# Reading a nanobody interface, substitution by substitution

The target is the KEOPS complex Pcc1-like subunit from Candidatus Bathyarchaeota archaeon.

Target sequence: MSTKELRKITVEIPFKNEDTALIIYKSILPEITNKKSRRNQVKAKIKNNKIILAFYSRKTTMIRALCNSYIRWILSIVKVLEVLSQ

Starting nanobody (numbered sequentially, like the target): EVQLVESGGGLVQAGGSLRLSCAASGSISGTFIMGWYRQAPGKQRVVVASIFGSDVTAYSNSVKGRFTISRDNAKNTVYLQMNSLKPEDTAVYYCWLMDLSSNDYWGQGTQVTVSS

Predicted complex (target, then binder):
Amino acid sequence: MSTKELRKITVEIPFKNEDTALIIYKSILPEITNKKSRRNQVKAKIKNNKIILAFYSRKTTMIRALCNSYIRWILSIVKVLEVLSQ
Amino acid sequence: EVQLVESGGGLVQAGGSLRLSCAASGSISGTFIMGWYRQAPGKQRVVVASIFGSDVTAYSNSVKGRFTISRDNAKNTVYLQMNSLKPEDTAVYYCWLMDLSSNDYWGQGTQVTVSS
Repeated sequence: MSTKELRKITVEIPFKNEDTALIIYKSILPEITNKKSRRNQVKAKIKNNKIILAFYSRKTTMIRALCNSYIRWILSIVKVLEVLSQ
Repeated sequence: EVQLVESGGGLVQAGGSLRLSCAASGSISGTFIMGWYRQAPGKQRVVVASIFGSDVTAYSNSVKGRFTISRDNAKNTVYLQMNSLKPEDTAVYYCWLMDLSSNDYWGQGTQVTVSS
């Protein structure tokens, strides 16, 4: 019986400044540490003005769905921050 | 499915204070952000304050220093403390929640009227 390989996608997202990156990182961190999500793992690191997301799953369709969900949410938060700064 | 219920609006004299509350109920899965929008007569609904996670906040320039958003995560409740109120703060204030799927949820709105 063969073992299925765990697939990985890494996304680096640069932000305007470190404060924006920190807000985004803190917004996603609770979901990443949620035990209910460990079957399809998401890991995040923050480095200066960048967030590095890593998505792991045995199914490519699940990786695509996870990546899309997080990117869409991050973009929505960025839009809120942009409106607030005007 | 999420329901948001605002309270705490009313009539207040300029320079006064009000505290708005918004309780979220229903099926909230995963992380979410909350905030307050307002809509003045004849204008678009705009965000005035948002809270991300448990303690990261951002404010519009028009309310910064006067309004404070806070959250009680145990109760899924967000508050807006509004101090030094001005007539231009007169609006319907809406509680807002966005979940991880980027779905928006809105309360019914609560009227805040600031008299000169």

Every structure and binding outcome here comes from computation, not from experimental measurement.

## 1. S50I

Binder Ser50, in CDR2, only grazes target Val80 and Leu84. Is the S50I variant predicted to bind less well than the starting design?

Result: No, about as well, so the starting design remains the current lead. Ile50 settles against both residues, and binder Ser54 gains a hydrogen bond to the backbone of target Lys26. Isoleucine suits this hydrophobic patch, but the added contact brings no clear benefit.

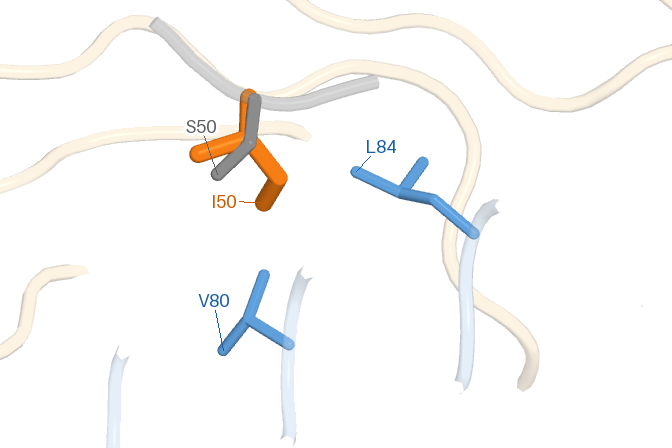
S50I beside target Val80 and Leu84, with the old side chain gray, the new one orange and target residues blue. Here and below, any dashes link polar atoms that lie close in one sampled model; only those that persist from model to model count as bonds in the text.

## 2. G53N

Binder Gly53, in CDR2, makes only glancing contact with target Lys26. Does the G53N variant gain or lose predicted affinity?

Result: It gains affinity and becomes the current lead. Asn53 lies against target Ser27 and Pro30, hydrogen-bonding to the Ser27 backbone and to Glu31. Binder Phe32 now reaches target Ser27, Trp73 and Ile77, while binder Thr31 loses target Glu31. The gain may come from the amide's bonds or from this rearrangement of CDR1.

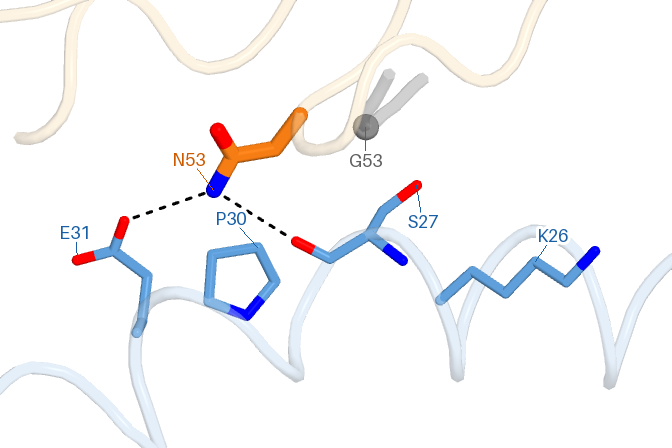
G53N with target Lys26, Ser27, Pro30 and Glu31.

## 3. L100R

Binder Leu100, in CDR3, rests against target Glu31 and hydrogen-bonds through its backbone to target Trp73. Is predicted binding preserved, improved or reduced following L100R?

Result: Preserved, and the current lead stays. Arg100 forms a salt bridge with target Glu31 and hydrogen-bonds to target Ser69. However, binder Phe32 loses its hold on target Ser27, Trp73 and Ile77, so gains and losses may cancel.

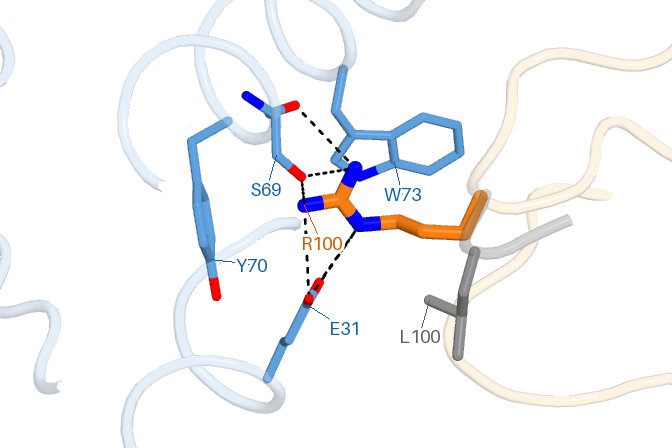
L100R with target Glu31, Ser69, Tyr70 and Trp73.

## 4. M98L

Binder Met98, in CDR3, leans on target Ser76. Would you expect M98L to damage the interface?

Result: Yes, predicted binding suffers, and the substitution is dropped. Leu98 touches target Trp73 as well as Ser76, while binder Phe32 again loses its contacts. The contacts do not settle the cause, but flexible, unbranched methionine may fit here more easily than leucine.

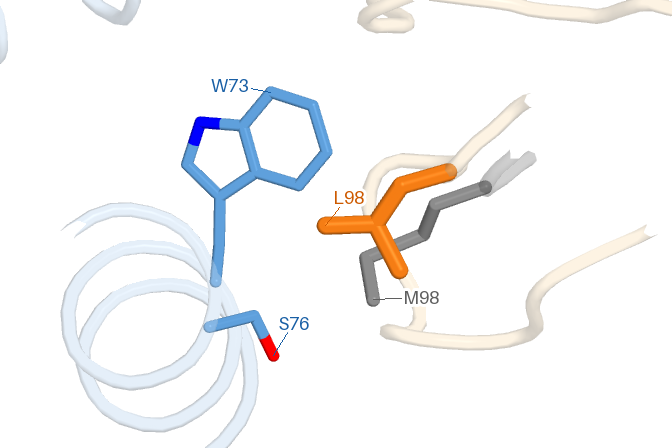
M98L with target Trp73 and Ser76.

## 5. S54T and S102F

Binder Ser54, in CDR2, hydrogen-bonds to the backbone of target Lys26 and touches Pro30. Binder Ser102, in CDR3, brushes target Arg72 and Trp73. What do S54T and S102F together do to predicted binding?

Result: They impair it severely, and the current lead stays. Phe102 lies against target Ser69, Tyr70 and Trp73. Thr54 touches target Lys26 but lacks the hydrogen bond, and binder Ile33, Phe52 and Asn53 each give up some contact. The fit may be disturbed broadly, though neither substitution can be blamed alone.

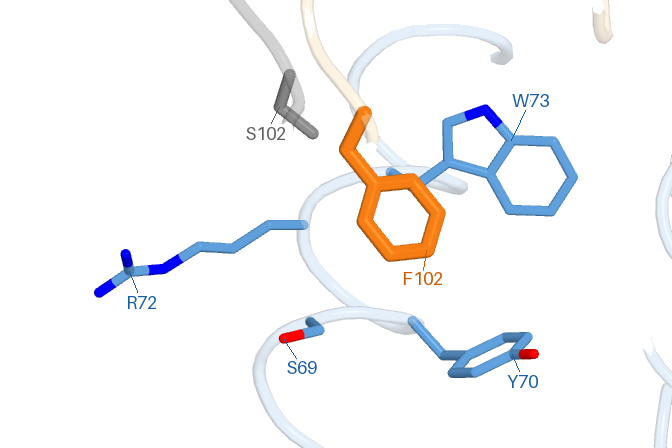
S102F with target Ser69, Tyr70, Arg72 and Trp73.

## 6. S50D and S54E

Binder Ser50 skims target Val80, while binder Ser54 engages target Lys26 and Pro30. Is predicted binding tighter or looser after S50D and S54E?

Result: Looser, so neither is kept. Asp50 sits against target Val80 and Leu84, and Glu54 finds no lasting partner. Shielding a carboxylate from water among hydrophobic side chains is probably costly, but the lost contacts at position 54 could matter as well.

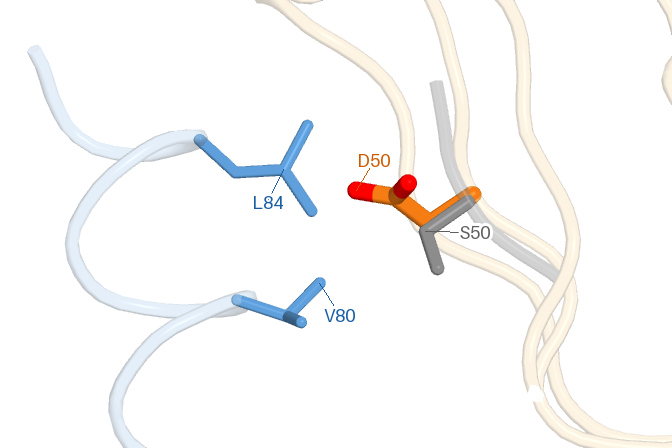
S50D with target Val80 and Leu84.

## 7. F32L, L100R and S102F

Binder Phe32, in CDR1, contacts target Ser27, Trp73 and Ile77. Binder Leu100 meets target Glu31 and Trp73, and binder Ser102 is just within reach of target Arg72 and Trp73. Is the variant with F32L, L100R and S102F predicted to bind less well than the current lead?

Result: No, it binds better in the model, and all three are carried forward. Leu32 keeps contact with target Trp73, Arg100 forms a salt bridge with Glu31, and Phe102 lies against Arg72 and Trp73. L100R was neutral alone and S102F belonged to a much weaker variant, so context seems to matter. Perhaps the smaller Leu32 lets CDR3 settle around target Trp73.

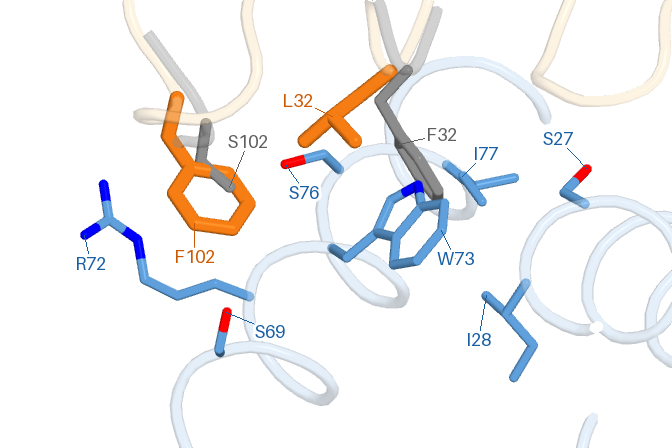
S102F and F32L with target Ser27, Ile28, Ser69, Arg72, Trp73, Ser76 and Ile77.

## 8. L32I and I33L

In CDR1, binder Leu32 touches target Trp73, and binder Ile33 covers target Ser76, Ile77 and Val80. Does the variant with L32I and I33L gain or lose predicted affinity?

Result: It loses a great deal and is discarded. The model cannot place this binder reliably, so there are no new contacts to read. Both substitutions merely move a side-chain branch, which suggests sensitivity to shape at one or both positions.

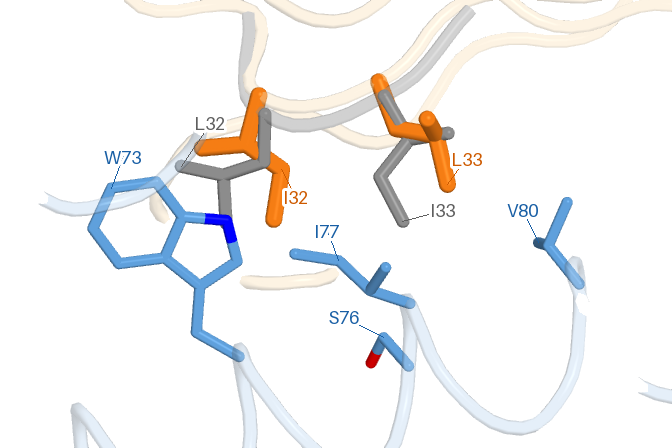
I33L and L32I, laid onto the current lead's pose, with target Trp73, Ser76, Ile77 and Val80.

## 9. F52Y and M98S

Binder Phe52, in CDR2, nestles among target Ile23, Ile77, Val80 and Leu81, and binder Met98 touches target Ser76. Is predicted binding preserved, improved or reduced following F52Y and M98S?

Result: Sharply reduced, and the current lead stays. Again no dependable binding arrangement emerges. Tyrosine would bring a hydroxyl into a hydrophobic patch, and serine would remove most of methionine's bulk. Either could be responsible.

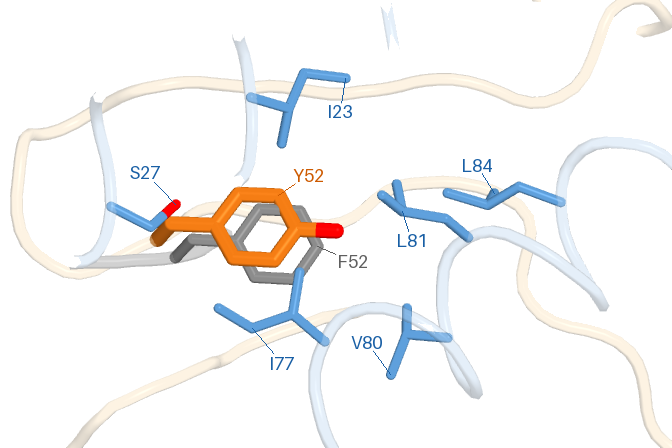
F52Y with target Ile23, Ser27, Ile77, Val80, Leu81 and Leu84.

## 10. M34I and S54R

Binder Met34, in CDR1, has no persistent contact with the target. Binder Ser54 bonds to the backbone of target Lys26 and touches Pro30. Would you expect M34I and S54R to damage the interface?

Result: No, predicted binding benefits, and this variant becomes the current lead. Ile34 also stays clear of the target, while Arg54 keeps the Pro30 contact without the hydrogen bond. The contacts do not explain the gain, but they suggest that this bond is dispensable.

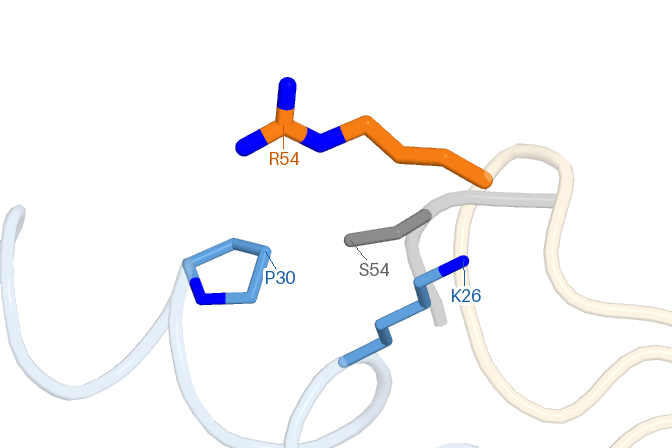
S54R with target Lys26 and Pro30.

## 11. T31V and N53G

Binder Thr31, in CDR1, now makes no regular target contact. Binder Asn53 touches target Ser27 and hydrogen-bonds to its backbone. What do T31V and N53G do to predicted binding?

Result: They enhance it, and both are kept. Val31 stays off the target, and the restored Gly53 only grazes target Ser27 and Trp73. The backbone of binder Leu32 gains a hydrogen bond to target Trp73, and binder Val56 reaches target Ser27. Asparagine helped earlier, so its value may depend on neighbors that have since changed, though T31V could also account for the gain.

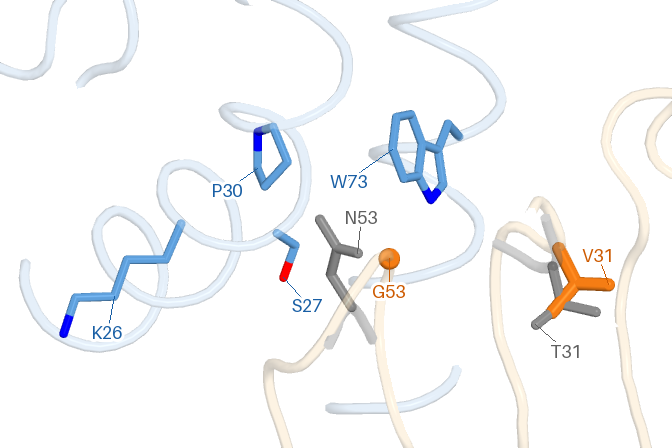
N53G and T31V with target Lys26, Ser27, Pro30 and Trp73.

## 12. A58T and Y59D

In CDR2, binder Ala58 lightly touches target Leu81 and Leu84, and binder Tyr59 skims Leu84. Is predicted binding tighter or looser after A58T and Y59D?

Result: Neither, really, and the current lead stays. Thr58 rests against target Leu84, Asp59 remains marginal, and binder Asn61 hydrogen-bonds to the backbone of target Leu84 and Ser85. Such bonds at the rim probably do little more than replace bonds to water.

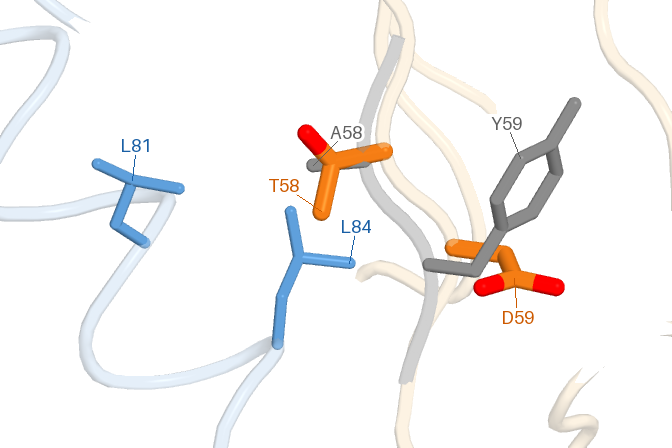
A58T and Y59D with target Leu81 and Leu84.

## 13. Y59V and F102W

Binder Tyr59 hardly reaches target Leu84, while binder Phe102 lies against target Ser69, Arg72 and Trp73. Is the variant with Y59V and F102W predicted to bind less well than the current lead?

Result: No, about as well, and it is not adopted. Val59 stays peripheral, and Trp102 keeps target Ser69 and Arg72 but loses Trp73. A larger aromatic ring appears acceptable here without offering an advantage.

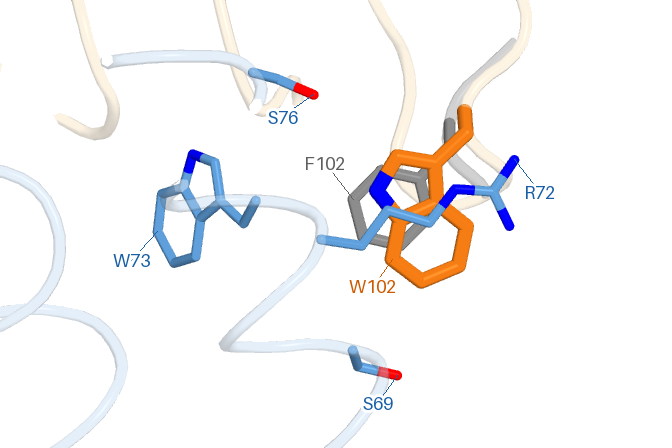
F102W with target Ser69, Arg72, Trp73 and Ser76.

## 14. A58F and Y59F

Binder Ala58 and Tyr59 both brush target Leu84, and Ala58 also brushes Leu81. Does the variant with A58F and Y59F gain or lose predicted affinity?

Result: Neither; predicted affinity is conserved, and the current lead stands. Phe58 spreads over target Ile23, Leu81 and Leu84, while Phe59 remains at the margin. As with S50I, covering more of this hydrophobic surface brings no evident reward.

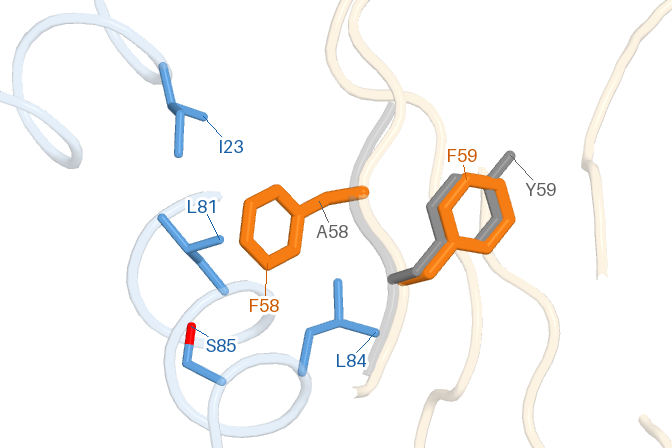
A58F and Y59F with target Ile23, Leu81, Leu84 and Ser85.

## 15. V56L, Y59F and F102L

Binder Val56, in CDR2, contacts target Lys26 and Ser27. Binder Tyr59 grazes target Leu84, and binder Phe102 meets target Ser69, Arg72 and Trp73. Is predicted binding preserved, improved or reduced following V56L, Y59F and F102L?

Result: Greatly reduced, so none is kept. Leu56 trades target Lys26 for Ile23, and Leu102 loses target Ser69. Binder Phe52 lets go of target Ile23, and binder Leu32 loses its hydrogen bond. Y59F was tolerated in the previous variant, so crowding by Leu56 or the missing ring at 102 is the likelier cause.

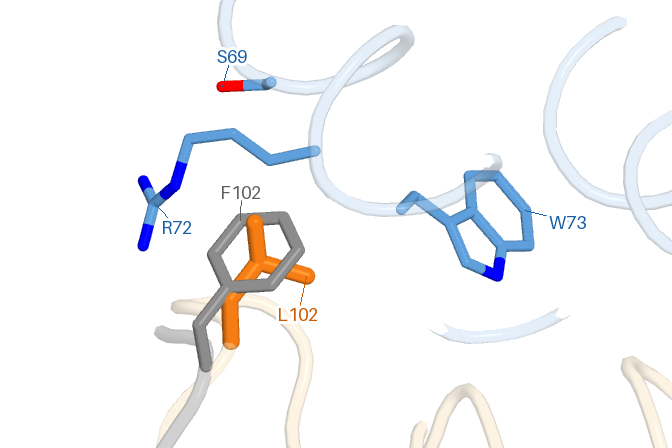
F102L with target Ser69, Arg72 and Trp73.

## 16. I33D

Binder Ile33 sits against target Ser76 and Ile77. Would you expect I33D to damage the interface?

Result: No, predicted binding holds, and the current lead stays. Asp33 gives up that packing and hydrogen-bonds to target Trp73, while the bond from binder Leu32 disappears. The tryptophan's ring NH can donate a hydrogen bond, which may give the carboxylate a compensating partner.

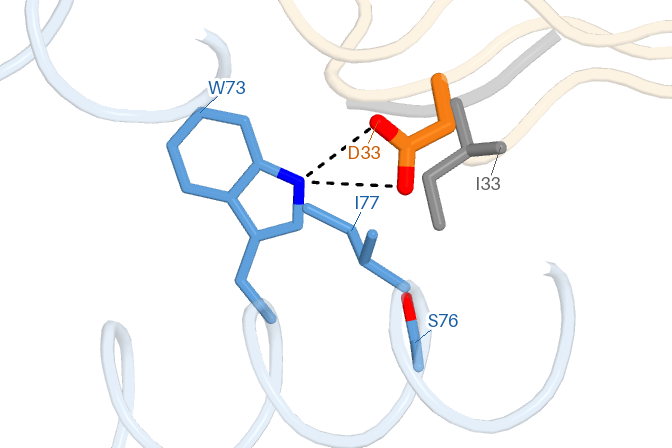
I33D with target Trp73, Ser76 and Ile77.

## 17. S50Y and R100A

Binder Ser50 skims target Val80 and Leu84, and binder Arg100 forms a salt bridge with target Glu31. What do S50Y and R100A do to predicted binding?

Result: They impair it, and both are dropped. Tyr50 presses on target Val80 and Leu84, while Ala100 no longer engages the target. Binder framework residues Val46, Val47 and Ser60 lose contact with target Val83, Val80 and Leu84, respectively. The bulky ring may push the framework away, and the missing salt bridge may contribute.

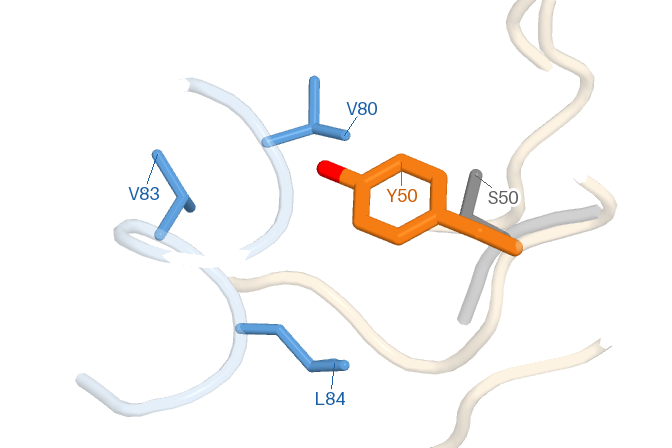
S50Y with target Val80, Val83 and Leu84.

## 18. W96V

Binder Trp96, in CDR3, rests against target Val80. Is predicted binding tighter or looser after W96V?

Result: Neither, really, so the current lead is retained. The shorter Val96 makes no sustained target contact. Binder Val47 and Phe52 also cover target Val80, which may make the tryptophan's contribution redundant.

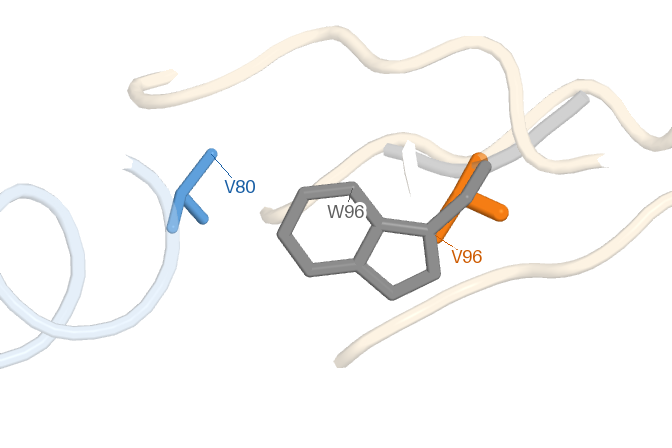
W96V with target Val80.

## 19. W96Y

Binder Trp96 still touches target Val80 in the current lead. Is the W96Y variant predicted to bind less well?

Result: No, about as well, and the current lead stays. Tyr96 also falls out of regular contact with the target. Two separate substitutions now suggest that this contact matters little.

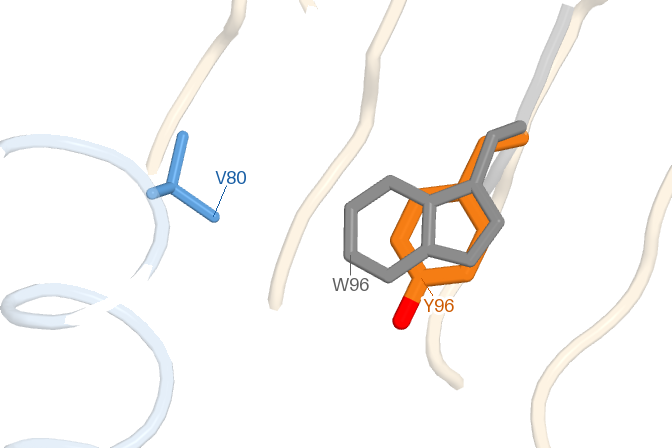
W96Y with target Val80.

## The best design

Variant 11 is the best overall and is predicted to bind far better than the start, with a confidently modelled interface. It carries T31V, F32L, M34I, S54R, L100R and S102F, with position 53 back to glycine.

Final sequence: EVQLVESGGGLVQAGGSLRLSCAASGSISGVLIIGWYRQAPGKQRVVVASIFGRDVTAYSNSVKGRFTISRDNAKNTVYLQMNSLKPEDTAVYYCWLMDRSFNDYWGQGTQVTVSS

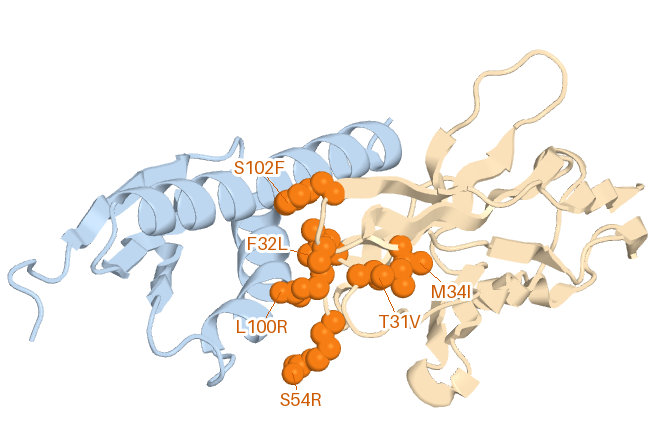
The whole final complex, with the target pale blue, the binder pale orange and side chains that differ from the start as orange spheres.

## What this target wants from a binder

The predictions favor hydrophobic coverage of the target's helical face. Binder Phe52 sits among target Ile23, Ile77, Val80 and Leu81, while framework Val46, Val47 and Ser60 cover the stretch from target Val80 to Leu84.

Around target Trp73, they favor a combination: leucine at binder position 32, an aromatic ring at 102 against target Ser69 and Arg72, and arginine at 100 paired with target Glu31. Methionine is preferred at binder position 98, beside target Ser76. Near target Lys26, Ser27 and Pro30, the best design uses binder Arg54 and Val56, with the choice at 53 apparently depending on context. Binder positions 58, 59 and 96 look tolerant, and 33 accepts aspartate as well as isoleucine.

The predictions argue against leucine at binder position 98. They also advise caution with a charge or large ring at 50, a hydroxyl on the ring at 52, threonine or glutamate at 54, leucine at 56 or 102, and swapping the branched residues at 32 and 33, although these were tried only in combinations. Above all, they favor side chains that fit together, since extra contacts alone often leave predicted binding unchanged.